# Designing a minibinder against a TfoX/Sxy family protein

A histidine, surrounded by hydrophobic and acidic side chains, is the landmark of this mostly helical site on a TfoX/Sxy family protein from a Rhodocyclaceae bacterium. The binder is an 89-residue minibinder. Every structure here is a model, and every gain, loss or tie is estimated by computation, not measured.

Target sequence: MSAPAPNTGPLEHLPNLGPKSAAWLAQVGIRDTATLRALGVEEALRRLLAAGMNPSLNLAYALHAGLDGRHWQSLGPEERSGLILLMDGLRAARRDAAADRAD

Starting binder: MSKEEIKKKIRELFEELIKLREAYGIDAETIKELAKLFLNPKVIKYVVTYLRYLIERRKYPEEIKKIIEEIIKLLEELAKEEEEEEESQ

Backbone model:
Amino acid sequence: MSAPAPNTGPLEHLPNLGPKSAAWLAQVGIRDTATLRALGVEEALRRLLAAGMNPSLNLAYALHAGLDGRHWQSLGPEERSGLILLMDGLRAARRDAAADRAD
Amino acid sequence: MSKEEIKKKIRELFEELIKLREAYGIDAETIKELAKLFLNPKVIKYVVTYLRYLIERRKYPEEIKKIIEEIIKLLEELAKEEEEEEESQ
């Protein structure tokens, strides 16, 4: 192997991701940065929610910032607001899917 | 449509939603926030995702659904043009 491929590193190389979150992502088939980047933040969070996990807003911040090579504390107010809205929408979709099944 | 024309139409459609909000239970603060956020390329996909879940979450009158669906269509067009410009440069 002459050089490491970009975007193929383990999730723990992302600056904001701890071992608990990396383990959750692995359980839903996301084991490296290349996979996370290909799926995107929205799909990663959707899979965690569908698997019955409860990803935090801080995890959403960490995924978004980490794929951009930044620490989550550097996120601007628009990025934070967008991720809050994303989480609200994804949580509502899980609630609606559960309600449909109960009917 | 040019990018500026697309952005102007999106703003007009969000303003139309704000005017209708009281009759249909759409949260005006959320619509105002979406209208601020869509210009930021880092979050435009999250705006689209929220709007899609908003439609699926609630049964709105067709008038409201058509407005939201048009916003989504224009946002996806805008996002595609932004991605193509970045790849070309």

At the start, binder Y46 hydrogen-bonds to that histidine, target H64, and packs against target V41, E42, G82, L83 and L86. Binder helices 2 and 3 and the loop between them supply the contacts. Mutations always refer to the binder, and each round is compared with the reference, the best design so far.

## The connecting loop and its flanking helices

Round 1 tries K42T. The loop lysine forms a salt bridge with target D68, though it also lies near the like charge of target R70. Predicted binding is reduced. Threonine only grazes target H64 and E79, and binder Y50 loses its contact with target G89. The salt bridge probably outweighs any repulsion from the arginine.

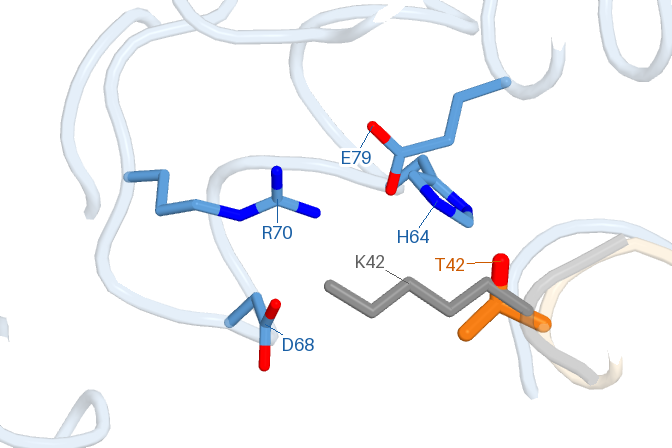
K42T beside target H64, D68, R70 and E79, with the old side chain gray, the new one orange and the target's residues blue. Here and below, any dashes link polar atoms that lie close in one sampled model; the text goes by what most predictions agree on, which may be fewer bonds.

Round 2 combines L37T and Y53Q. L37 rests on target E78 and S81, while Y53 hydrogen-bonds to target R46 and covers G89, L90 and A93. The pair is inferior by the computed score. T37 keeps only S81, Q53 just brushes G89 and A93, and binder N40 loses its hydrogen bond to target E78. Both replacements are smaller, so lost packing is a plausible cause.

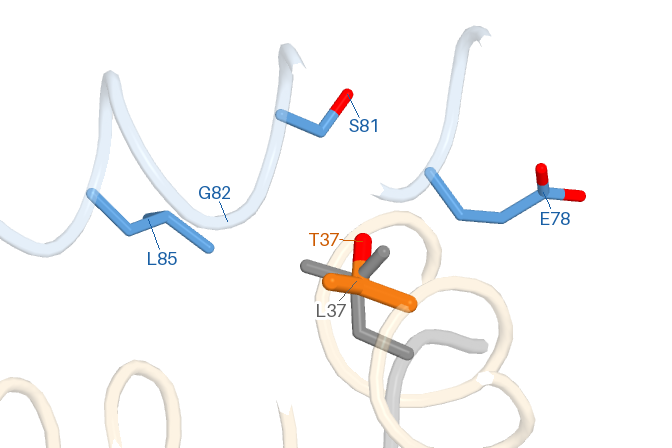
L37T with target E78, S81, G82 and L85.

Round 3 reverses the charge facing target D68 and R70 with K42E. This is predicted to be very harmful, and no reliable complex emerges. Together with round 1, it suggests that the acidic D68 dominates here: removing the positive charge costs something, and making it negative costs more.

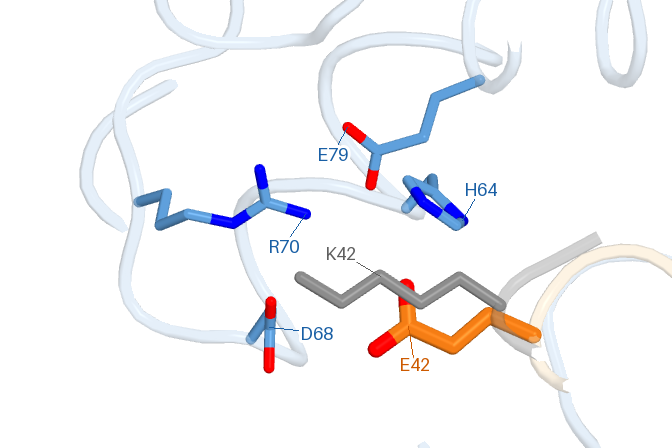
K42E laid onto the reference pose, near target H64, D68, R70 and E79.

Round 4 brings L34M, V43A and Y53R, at residues touching target L85, E79 and the R46/G89/L90/A93 patch, respectively. Predicted binding is sharply reduced, and the binder finds no convincing placement. Alanine offers less packing, and arginine may repel target R46, but this round cannot separate the three mutations.

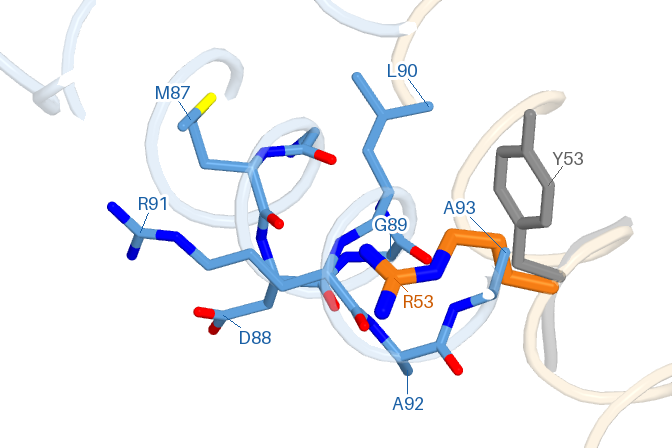
Y53R overlaid on the reference pose, along the target stretch from L86 to A93.

In round 5, N40H replaces the loop asparagine that hydrogen-bonds to target E78. Predicted binding is essentially unchanged, so the reference stays. Histidine packs on E78 instead. Farther away, binder Y53 gains a hydrogen bond to target D96, and binder R57 bonds to the D96 backbone and pairs with D100. Extra contacts in a model need not bring a net gain.

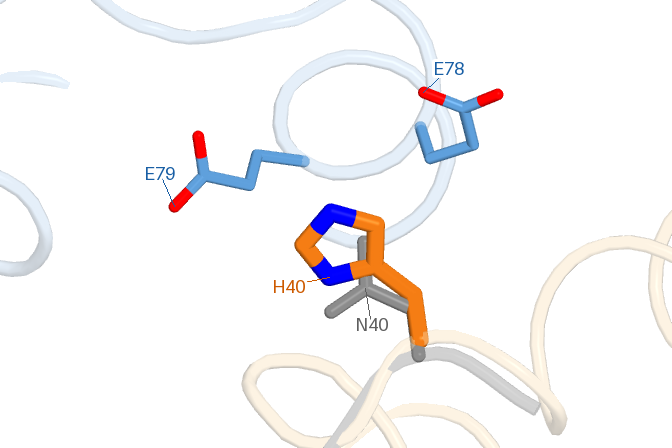
N40H next to target E78 and E79.

Round 6 tests N40T at the same E78 contact. The variant is far inferior by the score, with no dependable pose. Since histidine is tolerated without the hydrogen bond, losing that bond is an unlikely explanation. Threonine's branching next to the backbone may suit this loop poorly.

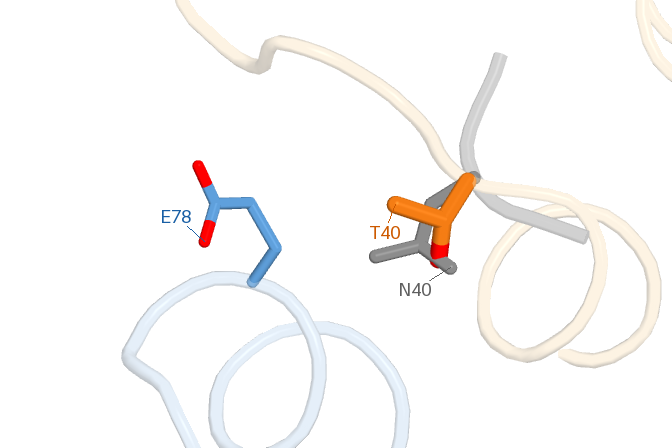
N40T beside target E78.

## The helical face along target E78 to D96

Round 7 makes L37E, Y50T and E56K. L37 lies on target E78 and S81, Y50 lies on L85 and G89, and E56 has no lasting partner. The set is predicted to be strongly harmful. The binder adopts a different pose, with E37 hydrogen-bonding to target Y61, T50 bonding to S81 and packing on I84 and L85, and K56 still unengaged. An acid beside E78 and the loss of an aromatic ring could each disfavor the original arrangement.

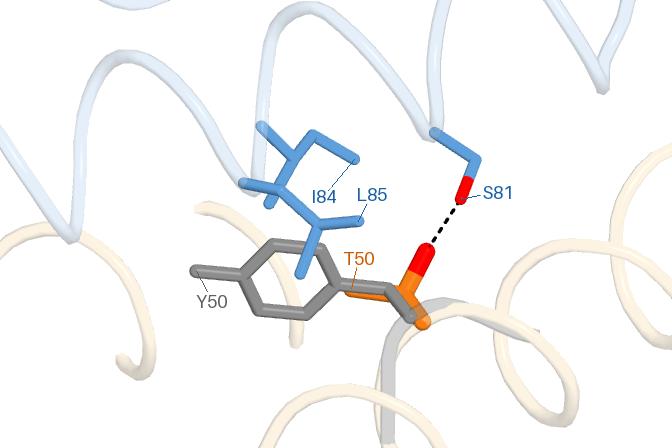
Y50T near target S81, I84 and L85, with the old binder laid onto the new pose.

Round 8 introduces K36Y, Y50R and R57Q. K36 hardly reaches target E78, Y50 covers L85 and G89, and R57 leans on D96. Predicted binding is greatly reduced, and the modelled placement is uncertain. Putting a charge against L85 or removing one near D96 might be responsible.

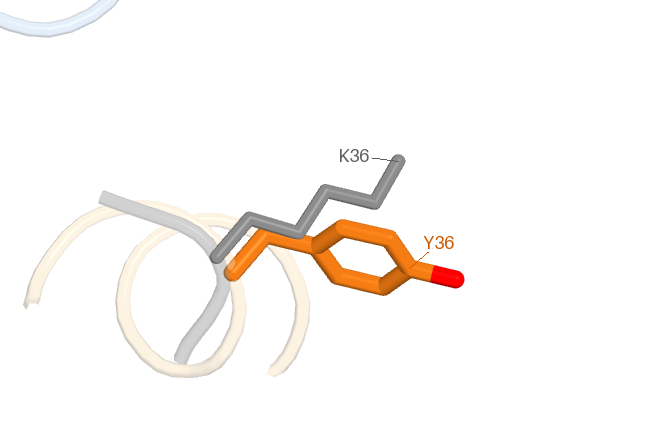
K36Y laid onto the reference pose, with no target residue close enough to draw.

Round 9 joins L37N, Y53K and E56P, changing the leucine on target E78 and S81, the tyrosine between R46 and A93, and a glutamate with no steady contact. By the score it is much inferior, and no trustworthy pose results. Two packing residues become polar while a proline enters helix 3, so both the interface and the fold may suffer.

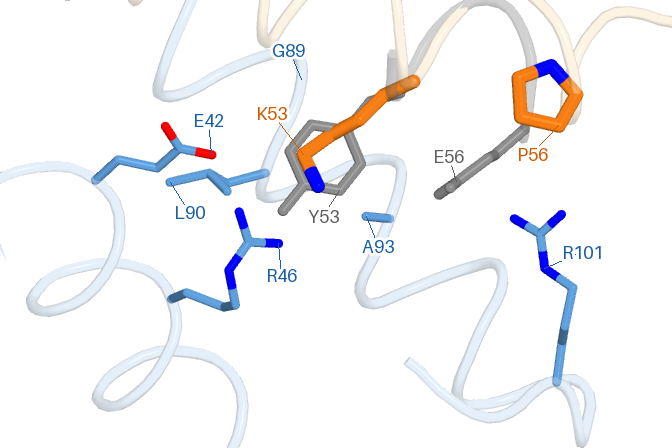
Y53K and E56P with target E42, R46, G89, L90, A93 and R101.

## The loop near target E79 and the adjoining helices

Round 10 tries V43K, where valine packs on target E79. It is predicted to be severely harmful, leaving no credible complex. Lysine beside glutamate sounds attractive, but this spot probably has room only for a compact side chain.

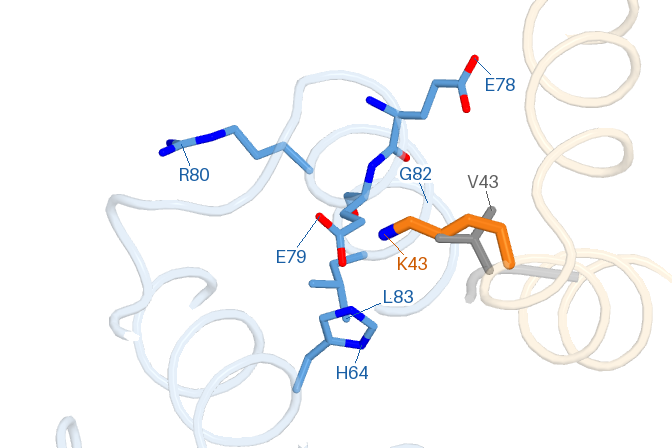
V43K overlaid on the reference pose, among target H64, E78, E79, G82 and L83.

Round 11 pairs L39H in the loop with I64V in helix 4, and neither original residue steadily touches the target. Predicted binding is improved, and this becomes the reference. The new residues have no steady contact either. Binder R57 gains a bond to the target D96 backbone and a salt bridge with D100, but those also appear in round 5 without benefit, so the contacts do not explain the gain.

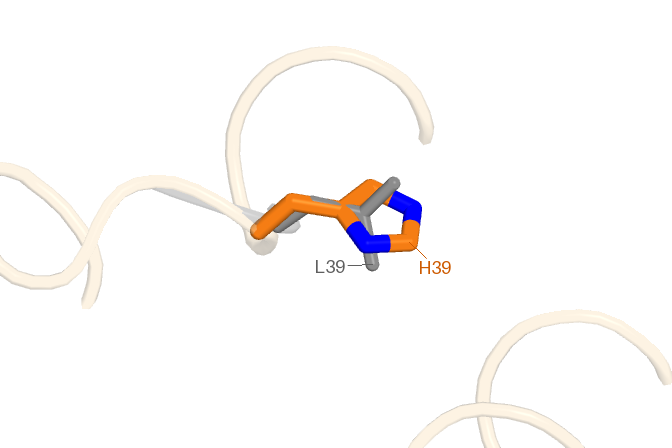
L39H, with no target residue near enough to draw.

Round 12 tests L34M alone, at the leucine resting on target L85. The mutation is predicted to be helpful and is kept. Methionine packs on the same residue, while binder R57 loses a salt bridge with target D96. The more flexible side chain may fit L85 better. This also shifts suspicion for round 4 toward V43A or Y53R.

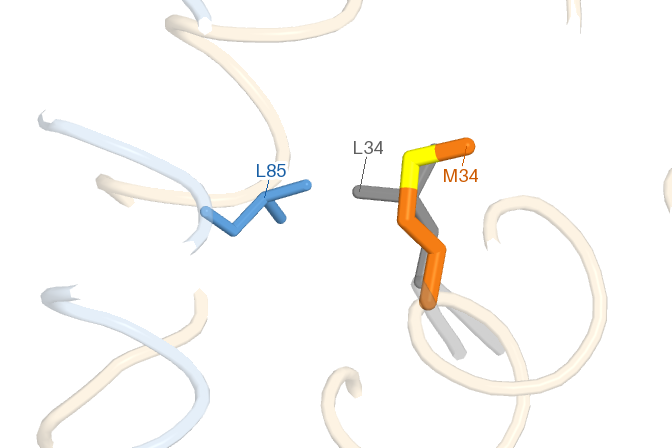
L34M against target L85.

Round 13 repeats V43K in the updated reference, where valine touches target E79 and G82. Predicted binding is again drastically reduced, with no settled pose. The same result in a second background supports the idea of a tight space.

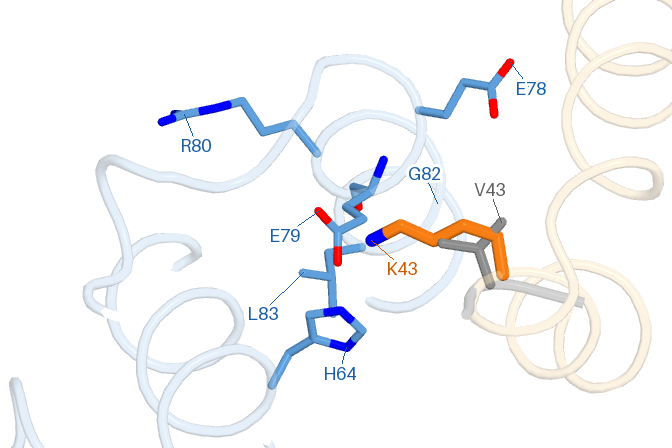
V43K laid onto the reference pose, among target H64, E78, E79, G82 and L83.

## The helical face from target E78 to D100

Round 14 combines K36Y, Y50F and R57L. K36 skims target E78, Y50 covers L85 and G89, and R57 engages D96 and D100. The trio is inferior by the score. Y36 packs on and hydrogen-bonds to E78, and F50 keeps the tyrosine's partners, but L57 touches only A93. Binder Y53 trades target A92 and its bond to D96 for L90. Abandoning the two aspartates is a plausible cost, though it is not isolated.

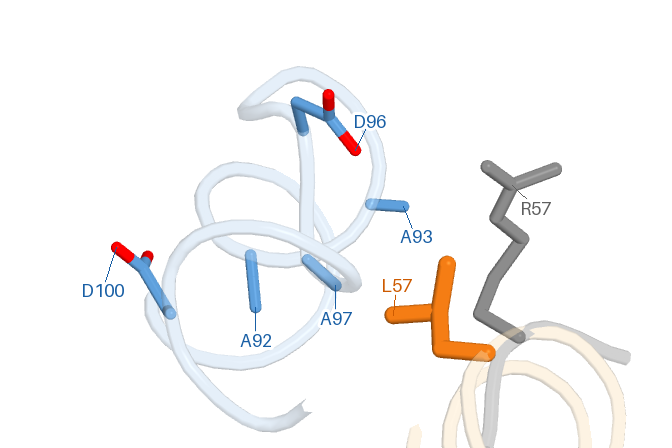
R57L with target A92, A93, D96, A97 and D100.

Round 15 makes T30K, L37I and R58K. T30 and R58 only graze target L85 and D96, respectively, and L37 packs on E78 and S81. This design is superior by the computed score and becomes the reference. K30 packs on L85 and D88 and forms a salt bridge with D88, I37 retains the leucine's partners, and K58 has no steady contact. Binder H39 now packs on and hydrogen-bonds to target E78, binder E33 adds packing on S81, and binder V43 loses G82. The new salt bridge is an appealing explanation, but the credit belongs to the set.

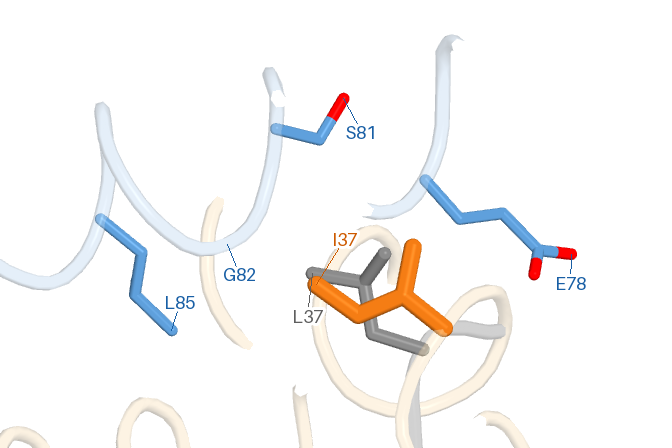
L37I with target E78, S81, G82 and L85.

Round 16 isolates Y50F, removing the hydroxyl from the ring over target L85 and G89. It is predicted to be harmless, with no clear gain, so the reference keeps tyrosine. Phenylalanine makes the same contacts, suggesting that the ring does the work and that round 14's loss comes from its other mutations.

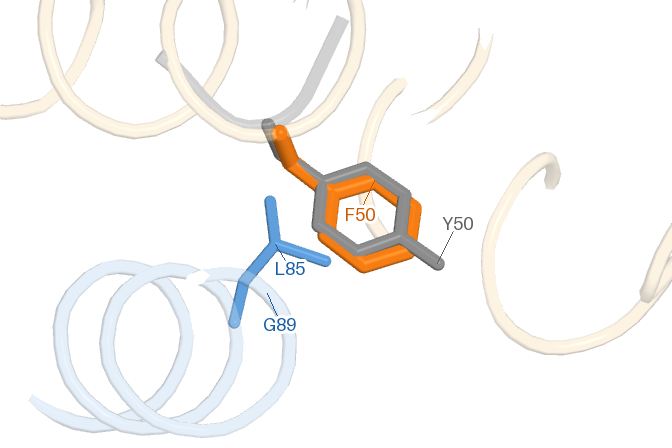
Y50F over target L85 and G89.

## The whole interface

The best design is the one from round 15, carrying T30K, L34M, L37I, L39H, R58K and I64V. Its predicted binding is greatly improved over the start, and its interface is modelled with confidence.

Final binder: MSKEEIKKKIRELFEELIKLREAYGIDAEKIKEMAKIFHNPKVIKYVVTYLRYLIERKKYPEEVKKIIEEIIKLLEELAKEEEEEEESQ

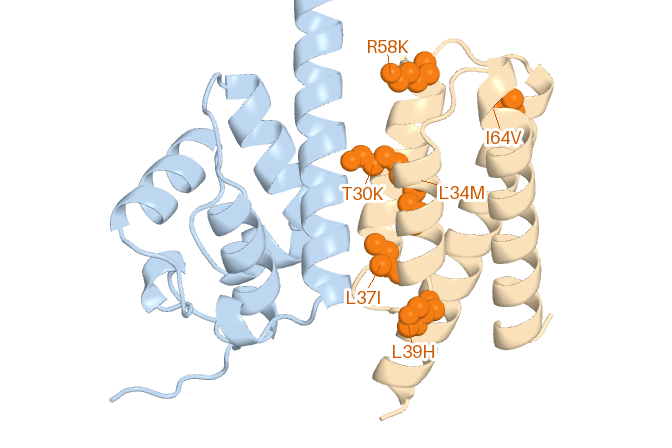
The final complex, with the target pale blue, the binder pale orange and side chains that differ from the start as orange spheres.

The predictions favor hydrophobic packing along the target helix from G82 to A93, with positive charges facing nearby aspartates. Binder Y46 at target H64 and T49 on L86 are central contacts, although neither is mutated here. Methionine suits binder position 34, and either tyrosine or phenylalanine suits 50. The best design also has a branched hydrophobic residue at 37 and tyrosine at 53, though the evidence for those comes from combined mutations.

Among the charges, binder K42 facing target D68 has the clearest support, while K30 at D88 and R57 at D100 are plausible contributors. In the loop, the models favor keeping valine at 43 and asparagine or histidine at 40, with H39 reaching target E78. They disfavor glutamate or threonine at 42, lysine at 43, threonine at 40, and combinations that swap the packing residues at 37, 50 or 53 for polar or charged ones.